# Nanobody mutations at the interface with an HPt domain

The target is an HPt domain-containing protein from a Bacteroidales bacterium.

Target sequence: MIDRTTFTSMYENFDKEVIDEIIEIFIREYPTRIKELEKDIQAHDFDSLAKHAHSIKGVIANFYDEDARQIAFQLEKKGKSLDSSGLDEDLLLLKKACEHLMAELNEIRKNYR

Starting nanobody, numbered sequentially along the chain: QVQLVESGGGSVQAGGSLRLSCAASGNISSIYAMGWFRQGPGKEREGVASIIISAGLTYYTDSVKGRFTISQDNAKNTIYLQMNSLKPEDTAMYFCAGAESDIFAVMDGDYWDYWGRGTQVTVSS

In silico complex, binder last:
């Protein structure tokens, strides 16, 4: 869930088109990012898992959704520690959190179109 | 794997201008955002400006907005910081940083993966 107070405070003085574009970039790239994580888990490629999880964690941070960010961070930590436990469950949680995040972003971006 | 090299620092009087450069080399395909941080005497390091490489989207902290401009030359794998209307408060070591994610306004150094050695900017009154 987006911290709406922090999001608004951070972005209130930006051109609306800029905020709309950072939202659009995330939504457009999201399916590819999830497929990469799925591939990493299936291949037991922990280096790629840590790298790709780190990357989506950073993108999520732009939107101040701490819950989604923490799930991505958990995947990153497991990749760095070569921990294969619960990766499918973590990815499912990340998908659900990001789907909720994108729904919130689509609502918010109406104010920036 | 990634090396960031800053240049263009120096001394200038208040009201003057400087242009910093940061050239990236190595495995640069892993860099999605670049930015500038600074650390003044006795202060914590703070973000200054950032750019998302693929989209050219820029962010500035309030203290430099309107005075500083970040830009990129992707053919040279280089970003610039044009600093105009410089103030003594801008005196700092300026660091180039790179991130493996599309970081925009999050100027928390923990999200930035690569760092240059820094270049000194000194603004005299």
């Amino acid at each position: 869930m987006i911290d709406r107070t922090t999001f608004t405070s951070m972005y209130e003085n930006f051109d609306k088109e800029v905020i709309d574009e950072i939202i659009e970039i995330f939504i457009r790239e999201y399916p590819t990012r999830i497929k990469e994580l799925e591939k990493d888990i299936q291949a037991h490629d922990f280096d790629s898992l840590a790298k790709h999880a780190h990357s989506i964690k950073g993108v999520i941070a732009n939107f101040y959704d701490e819950d989604a960010r923490q799930i991505a961070f958990q995947l990153e930590k497991k990749g760095k520690s070569l921990d294969s436990s619960g990766l499918d469950e973590d990815l499912l949680l990340l998908k659900k959190a990001c789907e909720h995040l994108m729904a919130e972003l689509n609502e918010i971006r109406k104010n920036y179109r | 794997q990634v090396q960031l090299v800053e240049s263009g620092g120096g001394s200038v009087q208040a009201g003057g201008s400087l242009r910093l450069s940061c050239a990236a080399s190595g495995n640069i395909s892993s860099i999605y955002a670049m930015g500038w941080f600074r650390q003044g005497p006795g202060k914590e390091r703070e973000g200054v400006a950032s750019i998302i490489i693929s989209a050219g989207l820029t962010y500035y902290t309030d203290s430099v907005k309107g005075r500083f401009t970040i830009s990129q030359d992707n053919a040279k794998n280089t970003i610039y910081l044009q600093m105009n209307s410089l103030k003594p408060e801008d005196t700092a070591m300026y660091f180039c940083a790179g991130a493996e994610s599309d970081i925009f306004a999050v100027m928390d150094g923990d999200y930035w993966d690569y760092w240059g050695r820094g270049t000194q900017v000194t603004v005299s009154s």

All structures and binding outcomes here are computational estimates, and none has been measured.

## CDR3 and CDR2 along the target's helices

The first mutant carries A105E in CDR3 and is predicted to be tolerated, ranking about level with the starting nanobody. Like alanine, Glu105 touches target Met10 and Tyr11, and it adds hydrogen bonds to Tyr11 and Tyr64. The cost of partly burying a charge may offset these gains. The starting design remains the reference, which changes only when a mutant ranks higher.

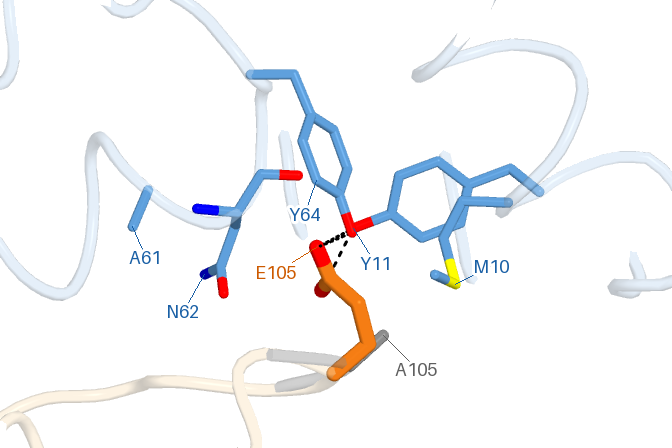
A105E beside target Met10, Tyr11 and Tyr64, with the old side chain gray, the new one orange and target residues blue. Throughout, dashed lines are the polar contacts of just the one model drawn; the text follows the consensus of the predictions, so the two can differ.

Together, I103N and D113H in CDR3 are computed to be strongly unfavorable. In the reference, Ile103 rests on target Gly58 and Asp113 hydrogen-bonds to target His54. The mutant cannot be placed reliably, so its contacts are unknown and neither mutation can be singled out.

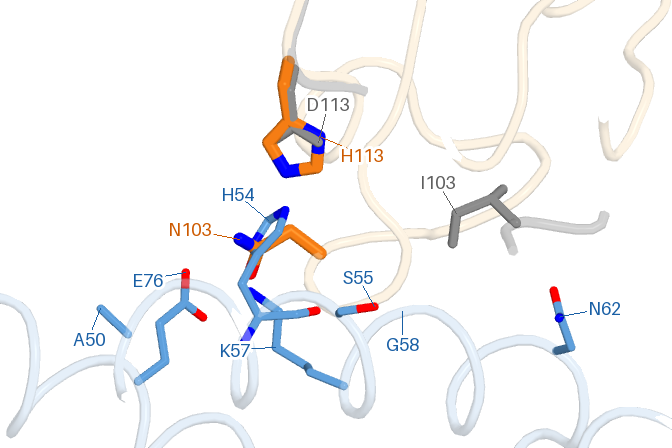
I103N and D113H overlaid on the reference pose, near target His54 and Gly58.

Y59N in CDR2 ranks lower. Both side chains contact Phe14 in a target loop, but the small, polar asparagine probably covers that ring less well than tyrosine does.

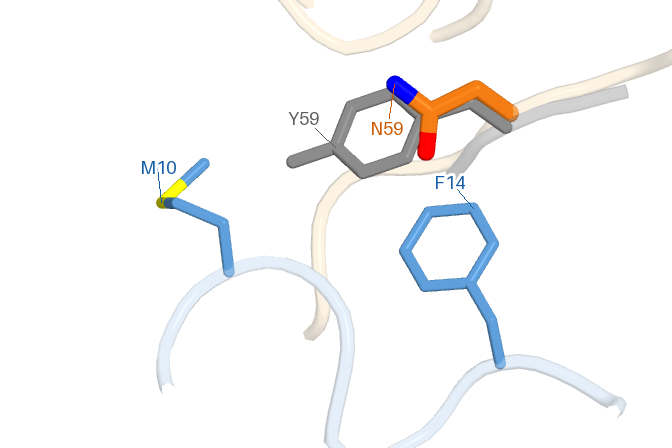
Y59N with target Met10 and Phe14.

A105L is predicted to be very damaging. Leucine keeps target Tyr11 but trades Met10 for Phe14. Binder Phe104 also loses target Tyr11, and binder Asp102 loses its salt bridge to target Arg33. Since the longer glutamate is tolerated, leucine's shape is a likelier cause than size alone.

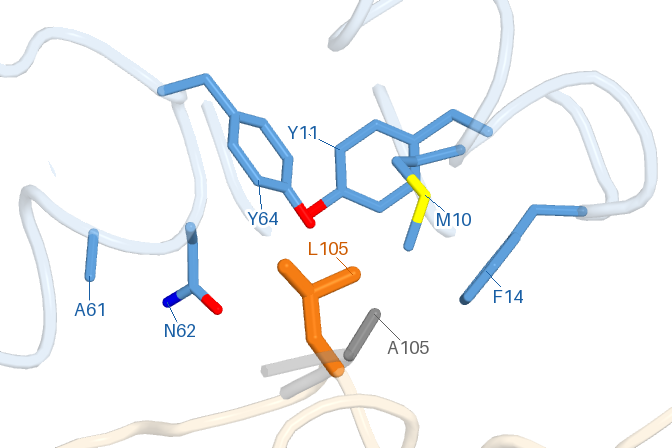
A105L among target Met10, Tyr11 and Phe14.

For A55L in CDR2 with F104W in CDR3, the predicted effect is negative. Leu55 meets target Ile25, which alanine only grazes. Trp104 retains the phenylalanine's partners, target Tyr11, Phe14, Val18 and Ile22, and adds Ile19. However, binder Leu57 leaves target Glu21, and a backbone hydrogen bond between binder Glu100 and target Ser55 disappears. Added bulk at either site may displace neighboring contacts.

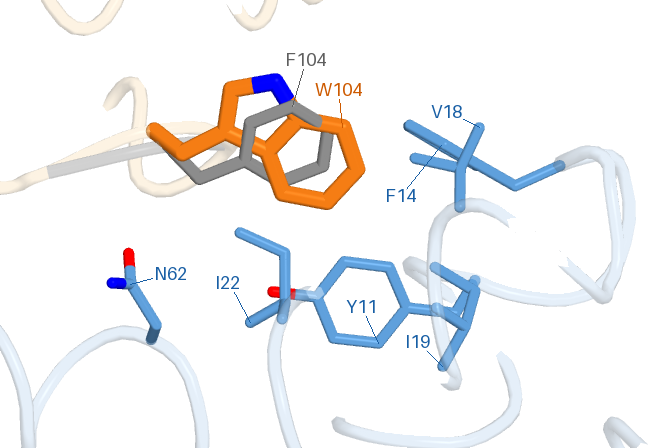
F104W among target Tyr11, Phe14, Val18, Ile19 and Ile22.

Pairing D102Q with A105L ranks far lower. Glutamine removes the charge that binder Asp102 offers to target Arg33, but the mutant has no dependable pose to inspect. A105L alone already ranks far lower, so the effect of D102Q is unresolved.

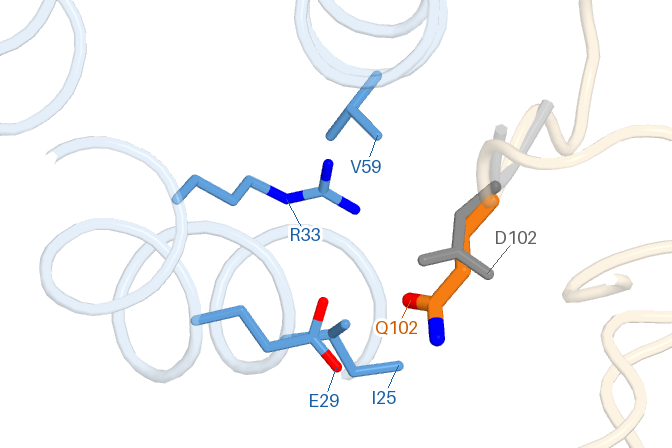
D102Q near target Ile25, Glu29 and Arg33.

## Around target Ser55, Gly58 and Glu29

S101K in CDR3 is computed to be highly unfavorable. The serine sits against target Ser55 and Gly58, where a long, charged side chain may lack room. This remains an inference, as the mutant's placement is uncertain.

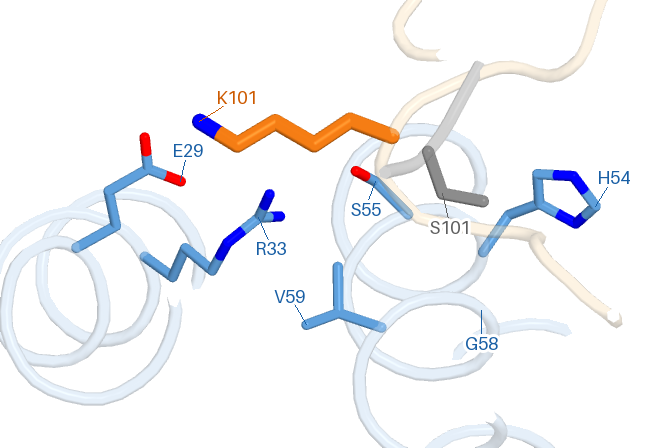
S101K superimposed on the reference pose, near target Ser55 and Gly58.

Y32K in CDR1 together with S101A is predicted to be advantageous, and this mutant becomes the reference. Whereas the tyrosine has no consistent partner, Lys32 forms a salt bridge with target Glu29. Ala101 keeps contact with target Ser55 but not Gly58. Binder Asp102 gains target Ile25 and loses the Arg33 bridge, while binder Tyr111 gains target Lys57 and loses its hydrogen bond to Arg69. The new charge pair plausibly helps, although neither mutation is tested alone.

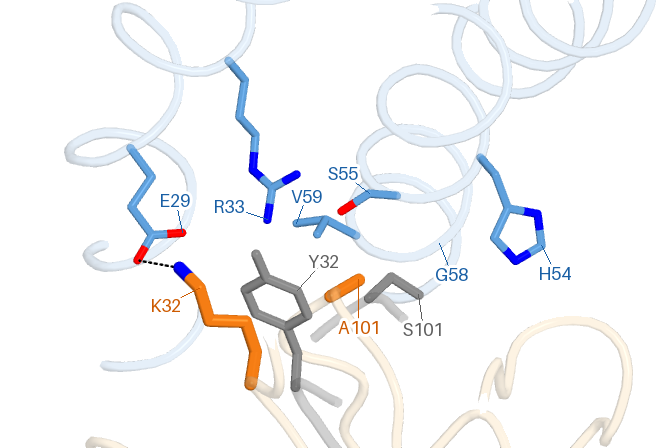
Y32K and S101A with target Glu29, Arg33, Ser55 and Gly58.

With I103L added, the design ranks far higher and becomes the new reference. Isoleucine only brushes target Gly58 and Asn62 in this background, whereas leucine settles against Gly58. Binder Tyr111 also regains its hydrogen bond to target Arg69. Glycine leaves the helix backbone exposed, and leucine's more distant branch may cover it better.

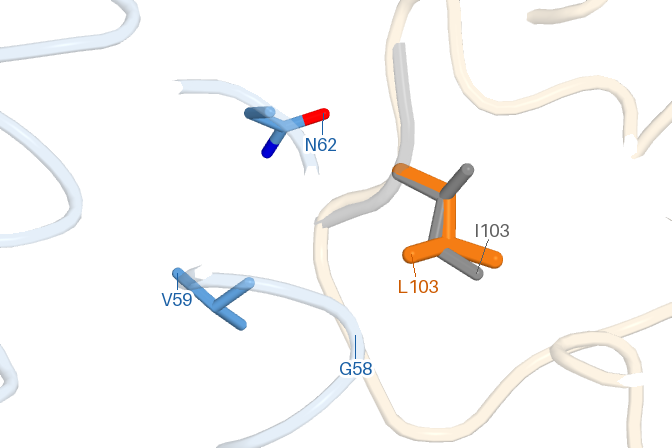
I103L beside target Gly58, Val59 and Asn62.

## The binder's loops around target Asn62 and Phe14

The predicted effect of V106F in CDR3 is strongly negative. Valine touches target Ala61 and Asn62, while phenylalanine retains only Ala61. The ring is probably too bulky to sit as closely.

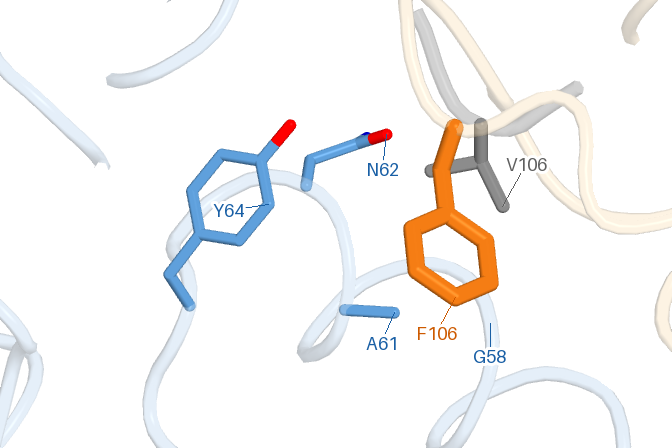
V106F near target Ala61, Asn62 and Tyr64.

D102L ranks far below the reference. Leucine preserves the contact with target Ile25 and the backbone hydrogen bond to Asn62, and it removes a negative charge near target Glu29. Binder Glu100 loses its backbone hydrogen bond to target Ser55, but the contacts do not readily explain so large a drop.

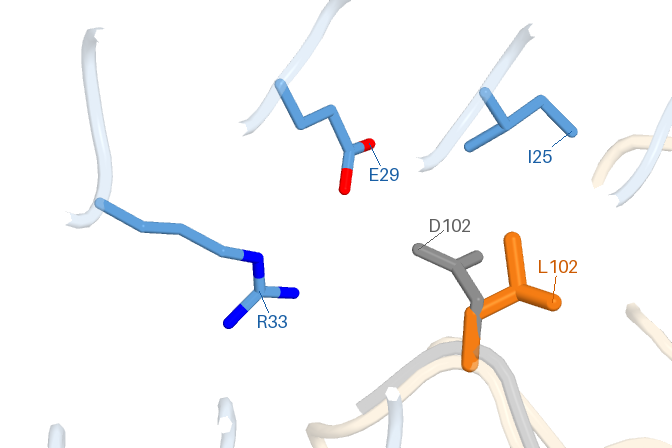
D102L with target Ile25, Glu29 and Arg33.

At the same position, D102K is predicted to be severely damaging. Lys102 forms a salt bridge with target Glu29 but gives up Ile25. Meanwhile, binder Lys32 loses its own bridge to Glu29, and binder Glu100 loses one to target Lys51. The binder's Lys32 and Lys102 may be competing for one carboxylate.

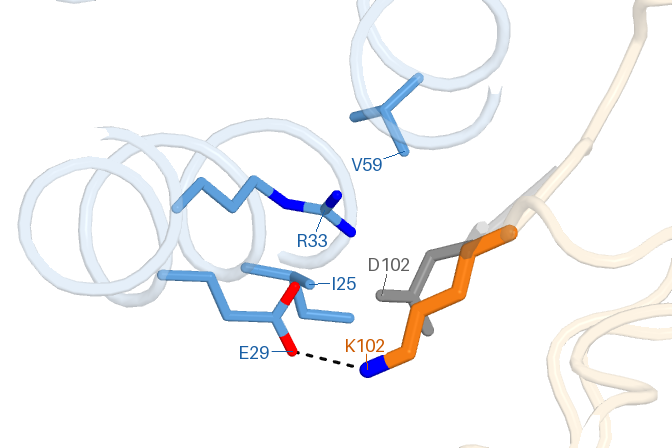
D102K near target Ile25, Glu29 and Arg33.

The combination of Y59M and F104L is computed to be very unfavorable. Met59 still touches target Phe14. Leu104 keeps Phe14 and the backbone hydrogen bond to target Asn62, but no longer reaches Tyr11, Val18 or Ile22. Underfilling this hydrophobic patch is a likely cause, though Y59M may contribute.

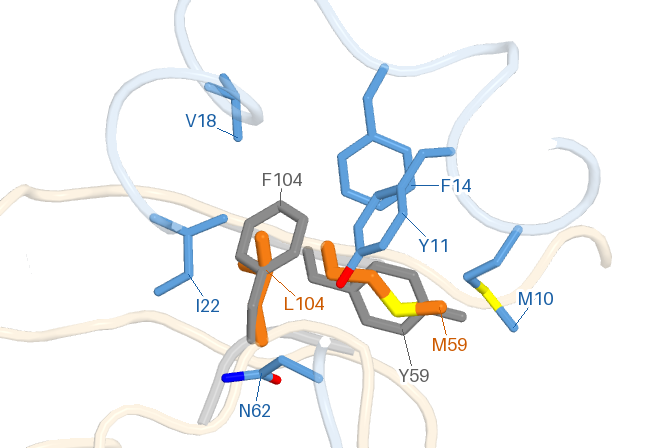
Y59M and F104L with target Tyr11, Phe14, Val18 and Ile22.

V106W ranks much lower. Tryptophan keeps target Ala61 and exchanges Asn62 for Tyr64. Farther away, binder Lys32 and Glu100 lose their salt bridges, and binder Asp102 leaves target Ile25. As with phenylalanine, a large ring seems to fit poorly, here perhaps shifting the loops.

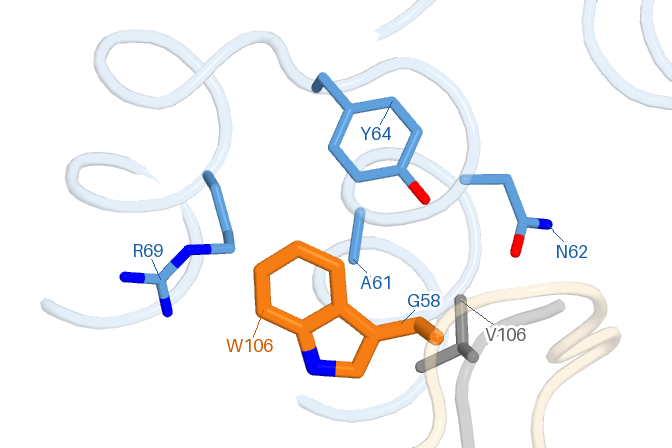
V106W beside target Ala61, Asn62 and Tyr64.

A105V is computed to be favorable and is carried into the reference. Alanine contacts only target Met10 in this background. Valine adds Tyr11, Asn62 and Tyr64, plus a backbone hydrogen bond to Asn62, although binder Glu100 loses its bond to target Ser55. A compact nonpolar branch may fill this space without leucine's longer reach or glutamate's charge, though those two are tested only in the starting background.

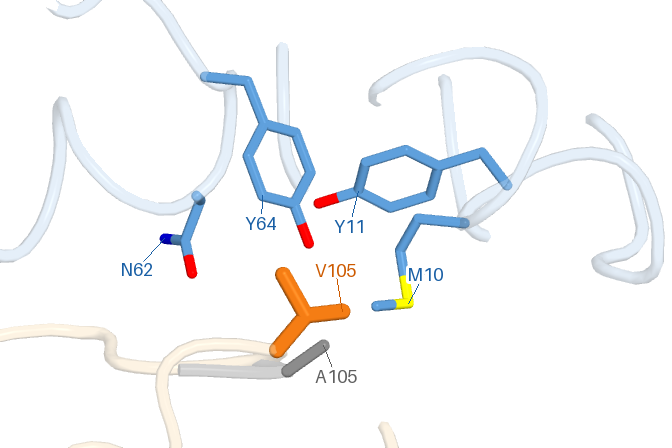
A105V among target Met10, Tyr11, Asn62 and Tyr64.

## The flanks at target Glu21 and Arg69

For L57F in CDR2 with Y111M in CDR3, the predicted effect is sharply negative, and the reference stands. Binder Phe57 keeps target Val18 and Glu21 and adds Ile22. Met111 retains target Lys57 and the backbone hydrogen bond to His54, but loses Gly58, Ala61 and the hydrogen bond to Arg69. Losing tyrosine's ring and hydroxyl could account for the result, but the two mutations are not separated.

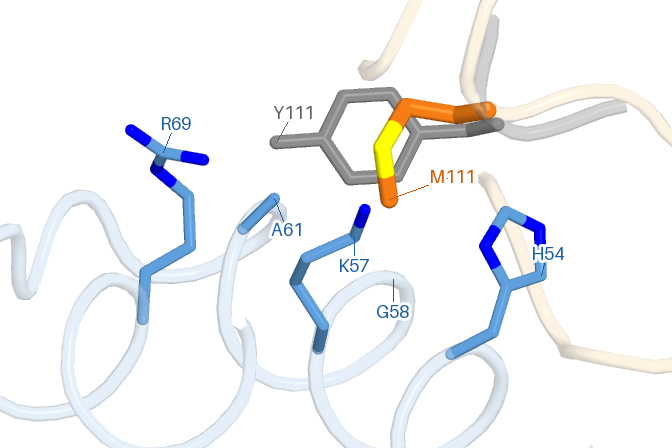
Y111M with target His54, Lys57, Gly58, Ala61 and Arg69.

## The whole interface

The best design carries Y32K, S101A, I103L and A105V. It ranks far higher than the starting nanobody, and its interface is predicted with confidence.

Final sequence: QVQLVESGGGSVQAGGSLRLSCAASGNISSIKAMGWFRQGPGKEREGVASIIISAGLTYYTDSVKGRFTISQDNAKNTIYLQMNSLKPEDTAMYFCAGAEADLFVVMDGDYWDYWGRGTQVTVSS

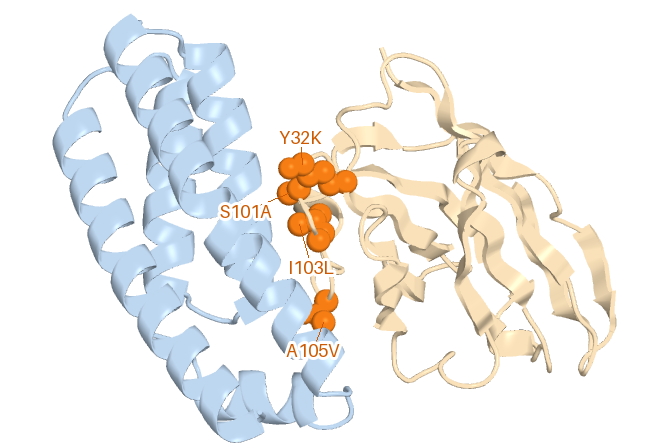
The final complex, with the target pale blue, the binder pale orange and the side chains that differ from the start as orange spheres.

The predictions favor a closely fitted, largely hydrophobic CDR3. Binder Phe104 covers target Tyr11, Phe14, Val18 and Ile22, binder Leu103 lies over target Gly58, and compact valines at 105 and 106 flank target Asn62. Backbone hydrogen bonds link binder positions 102, 104 and 105 to that asparagine.

Around this core, they favor a small residue at binder position 101, aspartate at 102, tyrosines at 59 and 111, and a lysine at 32 facing target Glu29. The evidence for positions 32, 104 and 111 comes only from double mutants.

The changes to avoid in the binder are large rings at 106, leucine at 105, lysine at 101, and leucine or lysine at 102. A new contact is often not enough to improve the prediction when established ones are lost elsewhere.